Our target was a TfoX/Sxy family DNA transformation protein from Alphaproteobacteria. The site combined a helical surface, where hydrophobic residues lay among acidic ones, with a loop near the N-terminus.

This was the target sequence: MSSVDPMPLGAHLNPDDPVDSVRYLGPKSKRELNELNIMTVADLVNYGVIDAFLAVKAAGHPVTLNFLWAMFAGLMDLDFHKIPKEFKDAVKSELKSDGKVDNPSTD

And this was the starting binder, a 117-residue nanobody: QVQLVESGGGLVQPGGSLRLSCAASRSIRFFSIIGWYRQAPGKERESVASHRFLVPPEYADSVKGRFTISRDNAKNTVYLQMNSLKPEDTAVYYCTTYKRRTDEESWGQGTQVTVSS

The predicted pose of the binder on its target:
Amino acid sequence: MSSVDPMPLGAHLNPDDPVDSVRYLGPKSKRELNELNIMTVADLVNYGVIDAFLAVKAAGHPVTLNFLWAMFAGLMDLDFHKIPKEFKDAVKSELKSDGKVDNPSTD
Amino acid sequence: QVQLVESGGGLVQPGGSLRLSCAASRSIRFFSIIGWYRQAPGKERESVASHRFLVPPEYADSVKGRFTISRDNAKNTVYLQMNSLKPEDTAVYYCTTYKRRTDEESWGQGTQVTVSS
Repeated sequence: MSSVDPMPLGAHLNPDDPVDSVRYLGPKSKRELNELNIMTVADLVNYGVIDAFLAVKAAGHPVTLNFLWAMFAGLMDLDFHKIPKEFKDAVKSELKSDGKVDNPSTD
Repeated sequence: QVQLVESGGGLVQPGGSLRLSCAASRSIRFFSIIGWYRQAPGKERESVASHRFLVPPEYADSVKGRFTISRDNAKNTVYLQMNSLKPEDTAVYYCTTYKRRTDEESWGQGTQVTVSS
């Protein structure tokens, strides 16, 4: 009945863990997020995953939707290739309403 | 601009329950903050419950264990389940949202909850 999104904090990730503790996020992702003062897992989820993606892109970093999917999959503890289509569609719809994504180069 | 419409308020006896609904004019699934505030006569507005995507809900100490925020993403609707109601819970309840990218804060018109014998 009620749809509940995953809550990674206190489950498989600790709030104070560095952002590159998230599966699929590495040194490049850490540097890009740290430039926005997003240091920890808590910082990332409180900032907002979509918000962080768009801010990294606005700072001039060459990121694609794969970066966005990596953050979601890692936080939600999903295999990268098993993110539900309805979830991806909802995220893409959100990005379109903000006028920020013209070409989804990856799925 | 998202429009928010609250419903479900009313008069209830102490110990009773109410479920407030907040219908949004579009998806708010990924908004930075989705929450409920209340304002009793002669008092400041206070946060009651809030939720961020992927973050456990937060509650005011005065309502912990009695109130539960939830949502139905398909209906663009946020709920506040209010159990074990007390006269102190009497207030106008407001649904609120905040979207960081646009610095957009939205409030509903409010719904009156009155807990009285």

Numbering runs sequentially along each chain, rather than by an antibody convention. At the outset, the binder's CDR1 loop lay against target Ile50, Phe87 and their neighbours, CDR2 reached target Asp5, Pro8 and Asn46, and CDR3 faced the acids Asp51, Glu94 and Asp98. All the structures and binding outcomes here were computed, and none was measured. Each design was built from, and compared with, the best so far, which we'll call the current lead.

## Design 1: R52L/F53L

We began in CDR2 with R52L/F53L. Binder Arg52 had hydrogen-bonded to the backbone of target Asn46, while Phe53 rested against target Asp5, Phe72 and Phe87. This pair of replacements greatly weakened predicted binding. No reliable bound arrangement emerged, and we couldn't divide the blame between them. The starting nanobody remained the current lead.

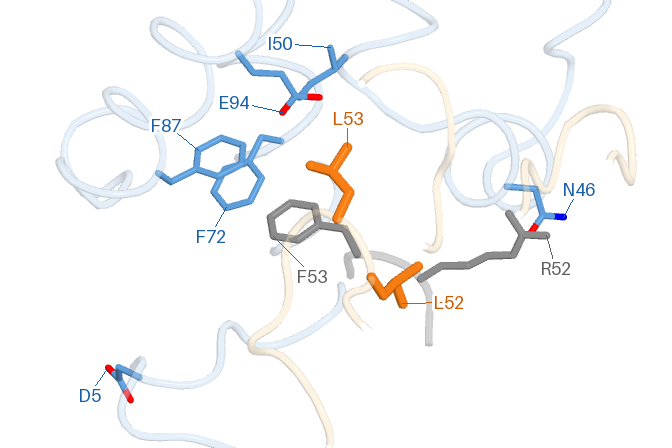
R52L/F53L near target Asp5, Asn46, Phe72 and Phe87, with old side chains gray, new ones orange and target residues blue. Dashes in these pictures mark polar contacts in a single prediction; the text counts only contacts that most of the models share.

## Design 2: S32R

In CDR1, S32R replaced a serine that hydrogen-bonded to target Asp51. The nanobody ended up binding worse in the prediction. The arginine lay against target Asn46 and Tyr47 and bonded to the Asn46 backbone. It formed no salt bridge with Asp51, perhaps because it was too long to pair with an acid so close by.

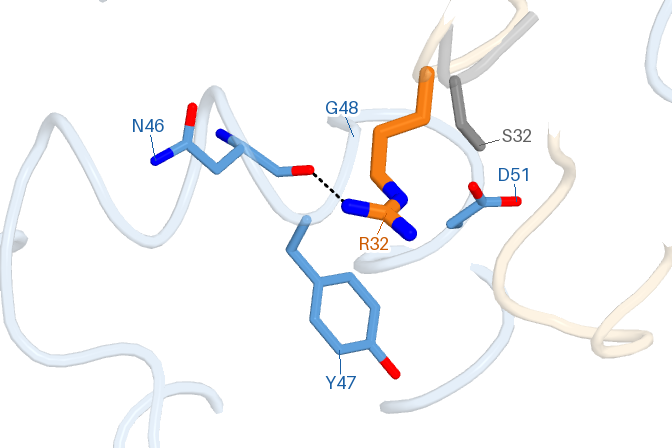
S32R beside target Asn46, Tyr47 and Asp51.

## Design 3: R29V

R29V removed a CDR1 arginine that formed salt bridges with target Asp5 and Glu86 and leaned on Phe87. The result was predicted to be a looser binder than the current lead. Valine found no lasting partner, and the binder shifted: its Phe31 came onto the target, while its Phe30 left target Ile50 and Val91. The salt bridges had probably helped position this loop.

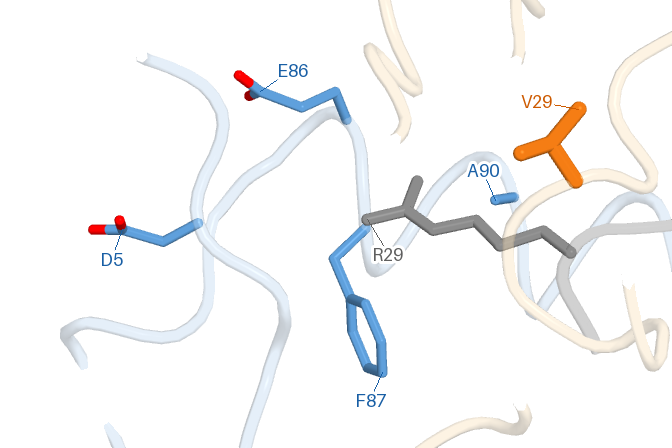
R29V with target Asp5, Glu86 and Phe87.

## Design 4: R101K

R101K took us to CDR3, where Arg101 touched the target's Leu54 and paired with its Asp51, Glu94 and Asp98. The computed effect on binding was strongly negative, and the binder could not be placed with confidence. Lysine kept the charge, so arginine's reach and broad hydrogen-bonding group may have been what mattered.

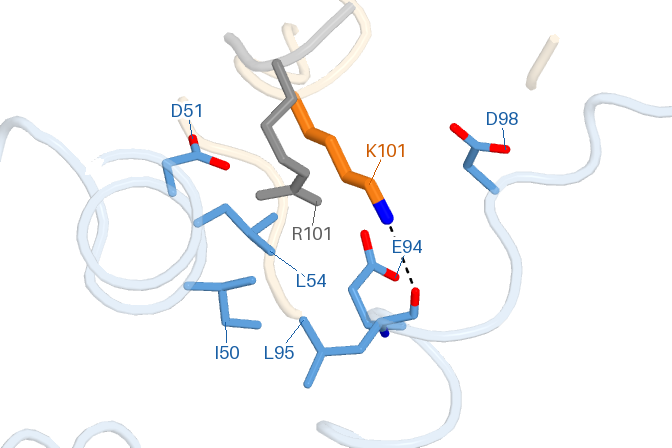
R101K among target Asp51, Leu54, Glu94 and Asp98.

## Design 5: F53Y/P56Q

Back in CDR2 came F53Y/P56Q. Binder Phe53 sat against target Asp5, Phe72 and Phe87, while Pro56 only grazed target Met7 and Leu9. Together, these replacements greatly strengthened predicted binding, and this design became the current lead.

Tyr53 hydrogen-bonded to target Asp5. Gln56 bonded to the backbone of target Met7, paired backbone to backbone with Leu9, and touched Gly10 and Ala11. Framework Asn73 also gained a backbone bond to target Ser3. Tyrosine adds a hydroxyl, and glutamine has the backbone NH that proline lacks, so both plausibly helped grip the N-terminal loop, though neither was tested alone.

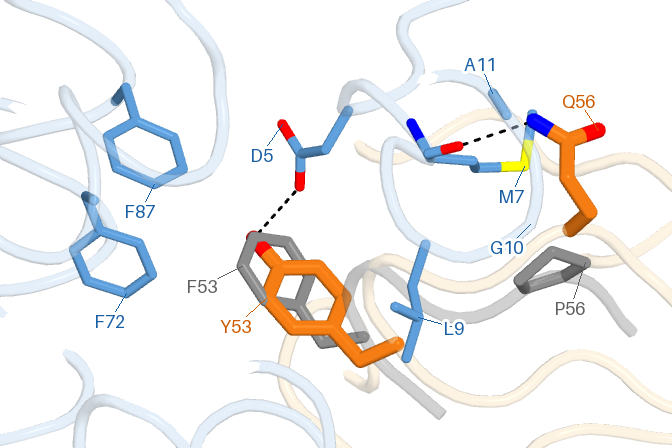
F53Y/P56Q alongside target Asp5, Met7, Leu9, Gly10 and Ala11.

## Design 6: R29E

On that new background, R29E reversed the charge of the CDR1 residue that bridged target Asp5 and Glu86 and touched Ala90. Modelled binding ended up far worse, with no dependable picture of the complex. A carboxylate between those acids would probably be repelled.

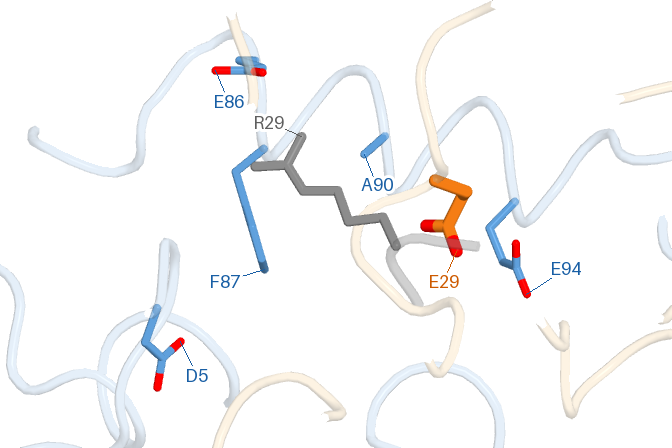
R29E near target Asp5, Glu86 and Ala90.

## Design 7: R29I/F30I

R29I/F30I replaced that same bridging arginine along with binder Phe30, which nestled against target Ile50, Phe87, Ala90, Val91 and Glu94. The prediction was a much looser binder, with no convincing placement. Isoleucine cannot form salt bridges and may have filled the hydrophobic patch less well than a ring, but the two effects weren't separated.

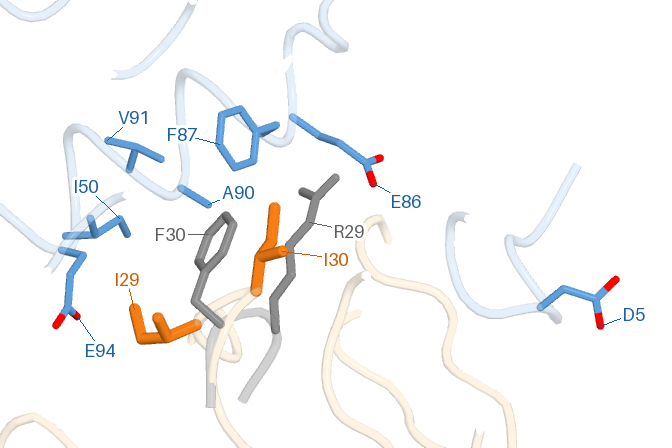
R29I/F30I with target Asp5, Ile50, Glu86, Phe87 and Val91.

## Design 8: E104N

E104N changed a CDR3 glutamate that had no persistent contact with the target. Its effect on predicted binding was strongly negative. Asparagine made no persistent contact either, yet the binder sat differently. The contacts didn't explain this one.

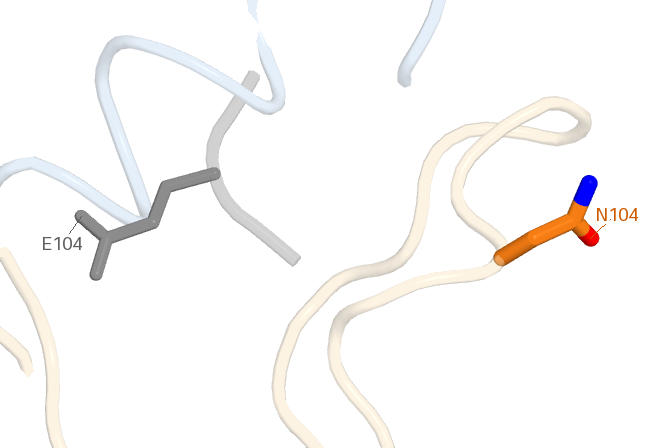
E104N, with the old binder laid onto the new pose and no target residue close enough to draw.

## Design 9: Y53F/L54G

Next was Y53F/L54G. Binder Tyr53 had hydrogen-bonded to target Asp5, and the binder's Leu54 had touched target Pro8 and bonded through its backbone to Leu9. This CDR2 pair weakened predicted binding. Phe53 returned to target Phe72 and Phe87, and Gly54 kept the backbone bond, but binder Gln56 lost its bonds to target Met7 and Leu9. Losing the hydroxyl, the leucine side chain or both apparently loosened the hold on that loop.

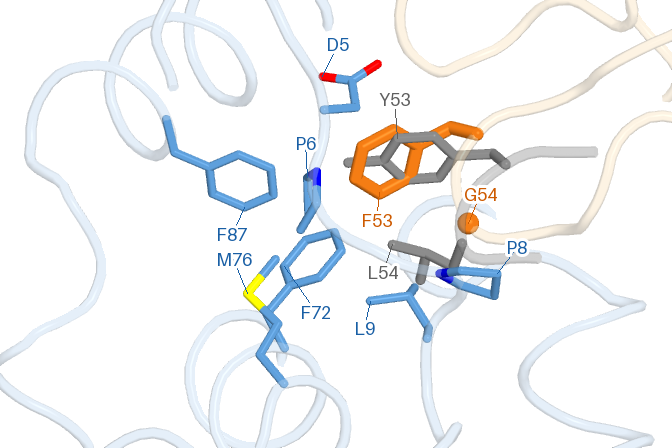
Y53F/L54G beside target Asp5, Pro8, Leu9, Phe72 and Phe87.

## Design 10: R100I

R100I replaced a CDR3 arginine lying against target Tyr47. The nanobody ended up with far worse computed binding and no trustworthy position on the target. A short, branched side chain may have suited the tyrosine ring poorly, and the lost charge may have mattered near target Asp51.

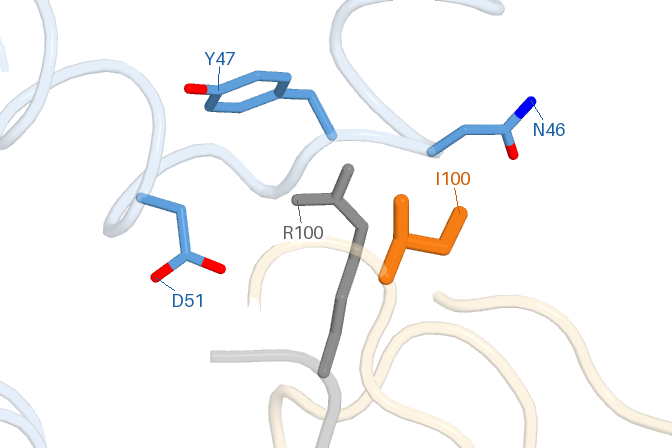
R100I with target Asn46, Tyr47 and Asp51.

## Design 11: R52G

R52G removed a CDR2 side chain that, in the current lead, only brushed target Asn46. It was predicted to make the binder much looser. Glycine held no stable contact, binder Tyr53 lost its hydrogen bond to target Asp5, and binder Leu54 left target Pro8. That suggested Arg52 supported the shape of CDR2, or that glycine made the loop too flexible.

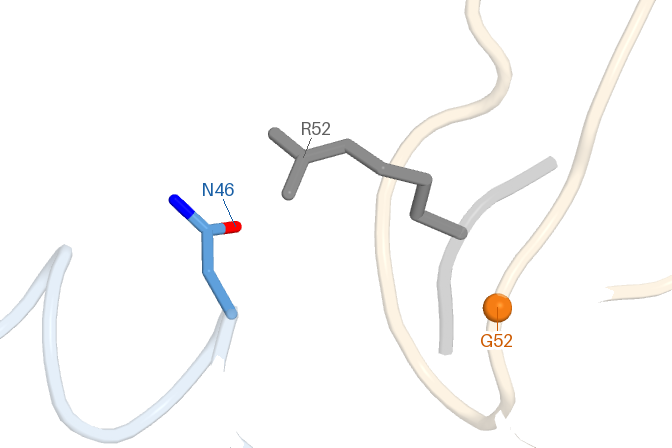
R52G next to target Asn46.

## Design 12: R101G

R101G took away the CDR3 side chain that lay against target Asp51, Leu54 and Asp98 and formed a salt bridge with Asp51. The modelled effect was strongly negative, and no bound arrangement was credible. As with lysine earlier, this acidic patch seemed to call for arginine.

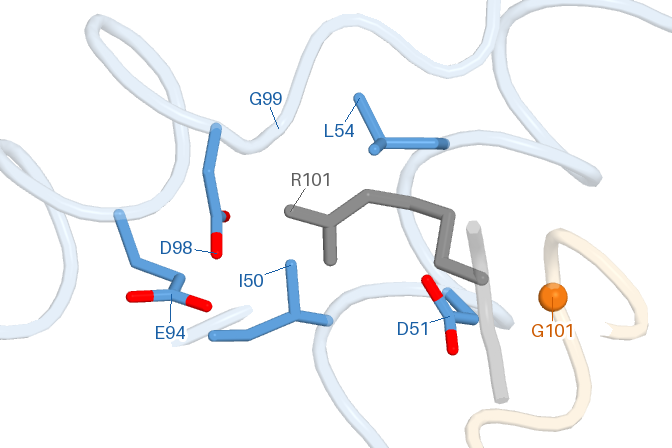
R101G near target Asp51, Leu54 and Asp98.

## Design 13: V55S

V55S changed a valine that rested on target Leu9. This CDR2 replacement strengthened predicted binding, and it joined F53Y/P56Q in the current lead. Serine still touched Leu9, and binder Arg52 now settled against target Asn46. A smaller, unbranched residue may have let the loop seat more comfortably, so the benefit was possibly indirect.

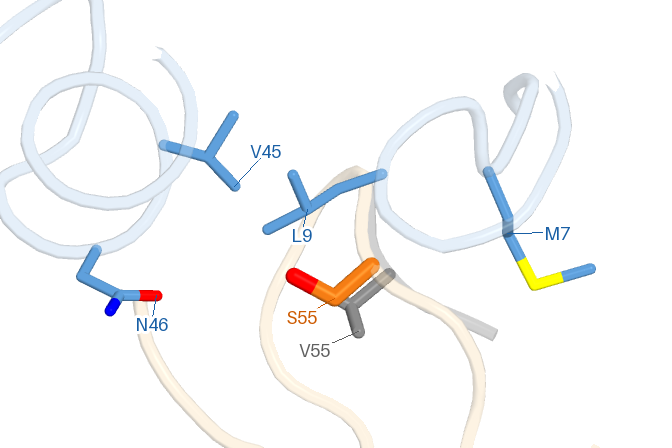
V55S with target Met7, Leu9, Val45 and Asn46.

## Design 14: S32G/S55T

S32G/S55T altered two binder serines: Ser32 in CDR1, now only skimming target Asp51, and Ser55 in CDR2, against target Leu9. Predicted binding ended up far worse. Gly32 had no regular partner, Thr55 just grazed target Val45, and CDR2 lost contacts with target Met7 and Pro8. Threonine branches as valine does, which could have unsettled the loop, but the glycine could also have been responsible.

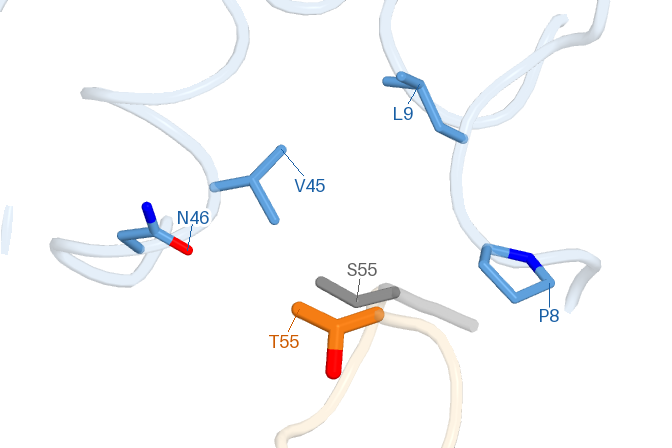
The S55T replacement near target Pro8, Leu9 and Val45.

## Design 15: R29K/L54S

R29K/L54S changed the CDR1 arginine bridging target Asp5 and Glu86 and the CDR2 leucine beside target Pro8 and Leu9. The computed result was a much looser binder whose placement was uncertain. Lysine may not have spanned the acids, or serine may have offered the proline too little nonpolar surface; this pair couldn't tell us which.

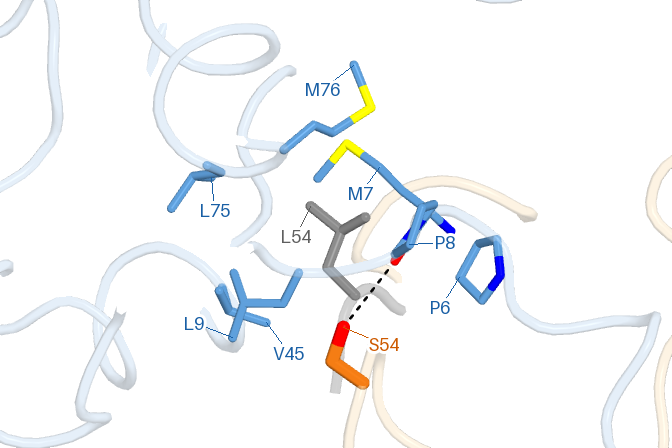
The L54S replacement beside target Pro8, Leu9, Leu75 and Met76.

## Design 16: R52G

R52G came up again, now with Ser55 present and binder Arg52 hydrogen-bonding to both the side chain and backbone of target Asn46. The predicted effect was strongly negative. Glycine made no lasting contact and the binder shifted, its Tyr53 leaving target Asp5 for Gly48, Val49 and Ile50. On both backgrounds, arginine appeared to keep CDR2 aligned.

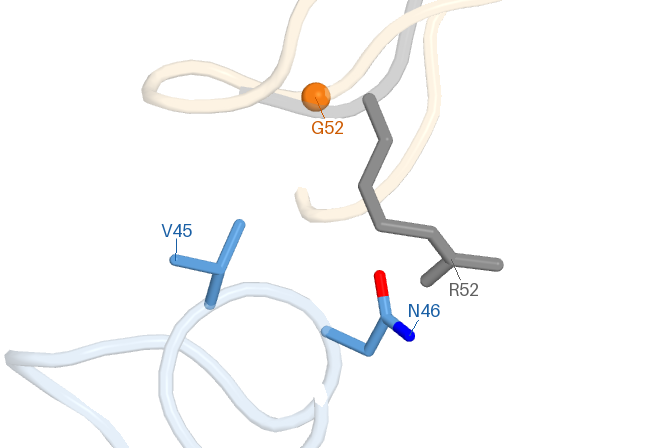
R52G with target Val45 and Asn46.

## Design 17: F30Y/L54K

F30Y/L54K altered the CDR1 ring seated among target Ile50, Phe87 and Val91, and the CDR2 leucine on target Pro8. These replacements greatly weakened modelled binding, leaving no reliable complex to inspect. Each brought a polar group to a largely nonpolar contact, and either could have been costly.

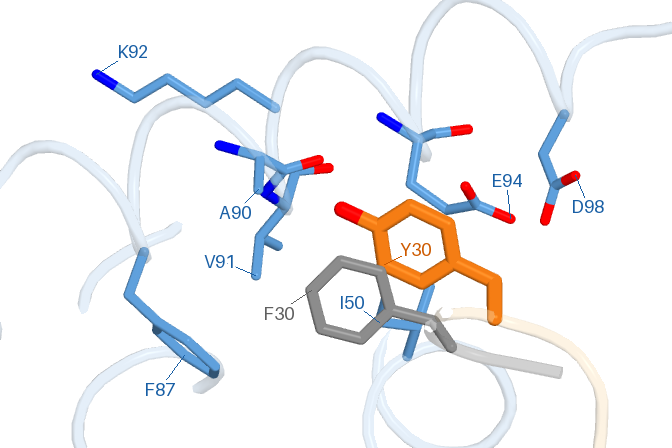
F30Y near target Ile50, Phe87, Ala90 and Val91, with the variant laid onto the earlier design's pose.

## Design 18: R101K

R101K returned on the current lead, where this CDR3 arginine touched target Asp51, Leu54 and Asp98 and formed a salt bridge with Asp98. The nanobody ended up binding far worse in the prediction. Lysine still touched target Leu54 and made backbone-mediated hydrogen bonds with Asp51 and Asp98, but the salt bridge was gone. Binder Gln56 also lost its backbone bond to target Leu9. Again, charge alone seemed insufficient.

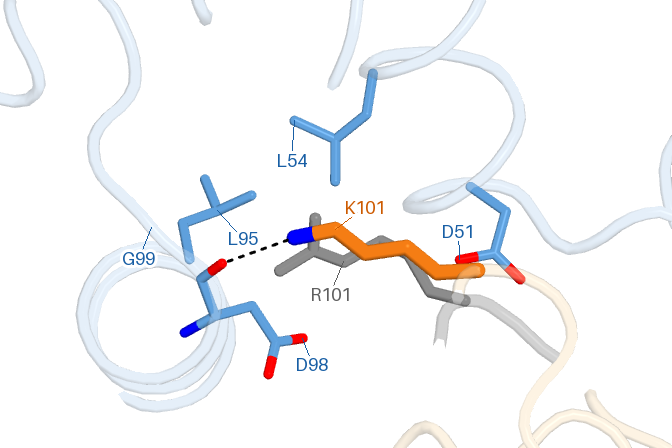
R101K beside target Asp51, Leu54 and Asp98.

## What the predictions favored

The best overall was design 13, carrying F53Y/V55S/P56Q, and it was predicted to bind far better than the starting nanobody.

This was its sequence: QVQLVESGGGLVQPGGSLRLSCAASRSIRFFSIIGWYRQAPGKERESVASHRYLSQPEYADSVKGRFTISRDNAKNTVYLQMNSLKPEDTAVYYCTTYKRRTDEESWGQGTQVTVSS

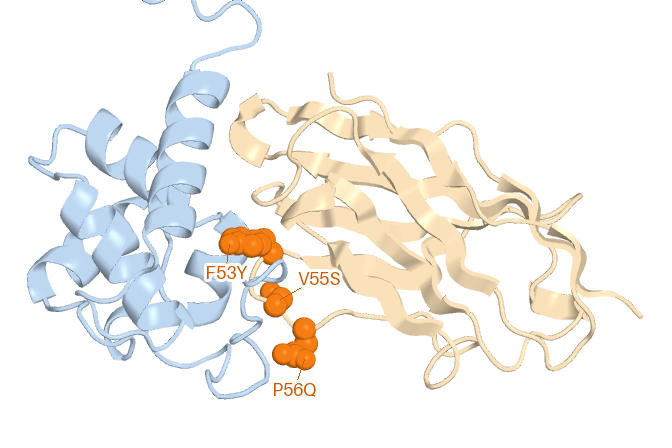
The whole final complex, with the target pale blue, the binder pale orange and side chains that differ from the start as orange spheres.

So what did this target want from a binder? On its helices, the predictions favored a nonpolar ring flanked by arginines. Binder Phe30 covered the patch around target Ile50, Phe87 and Val91, although it was never replaced alone. Binder Arg29 bridged target Asp5 and Glu86, Arg52 held target Asn46, Arg100 lay on target Tyr47, and Arg101 met target Asp51 and Asp98.

The gains came in CDR2, along the target's N-terminal loop. There the predictions favored the hydrogen-bonding combination of binder Tyr53 and Gln56, with a small, unbranched serine at 55. The binder's Leu54 supplied nonpolar contact with target Pro8, though its replacements always came with another change.

The predictions argued against removing or reversing those arginine charges, against even lysine at binder position 101, and against a long arginine at 32 or glycine at 52. They also favored keeping binder Glu104, a reminder that a residue can matter without steadily touching the target.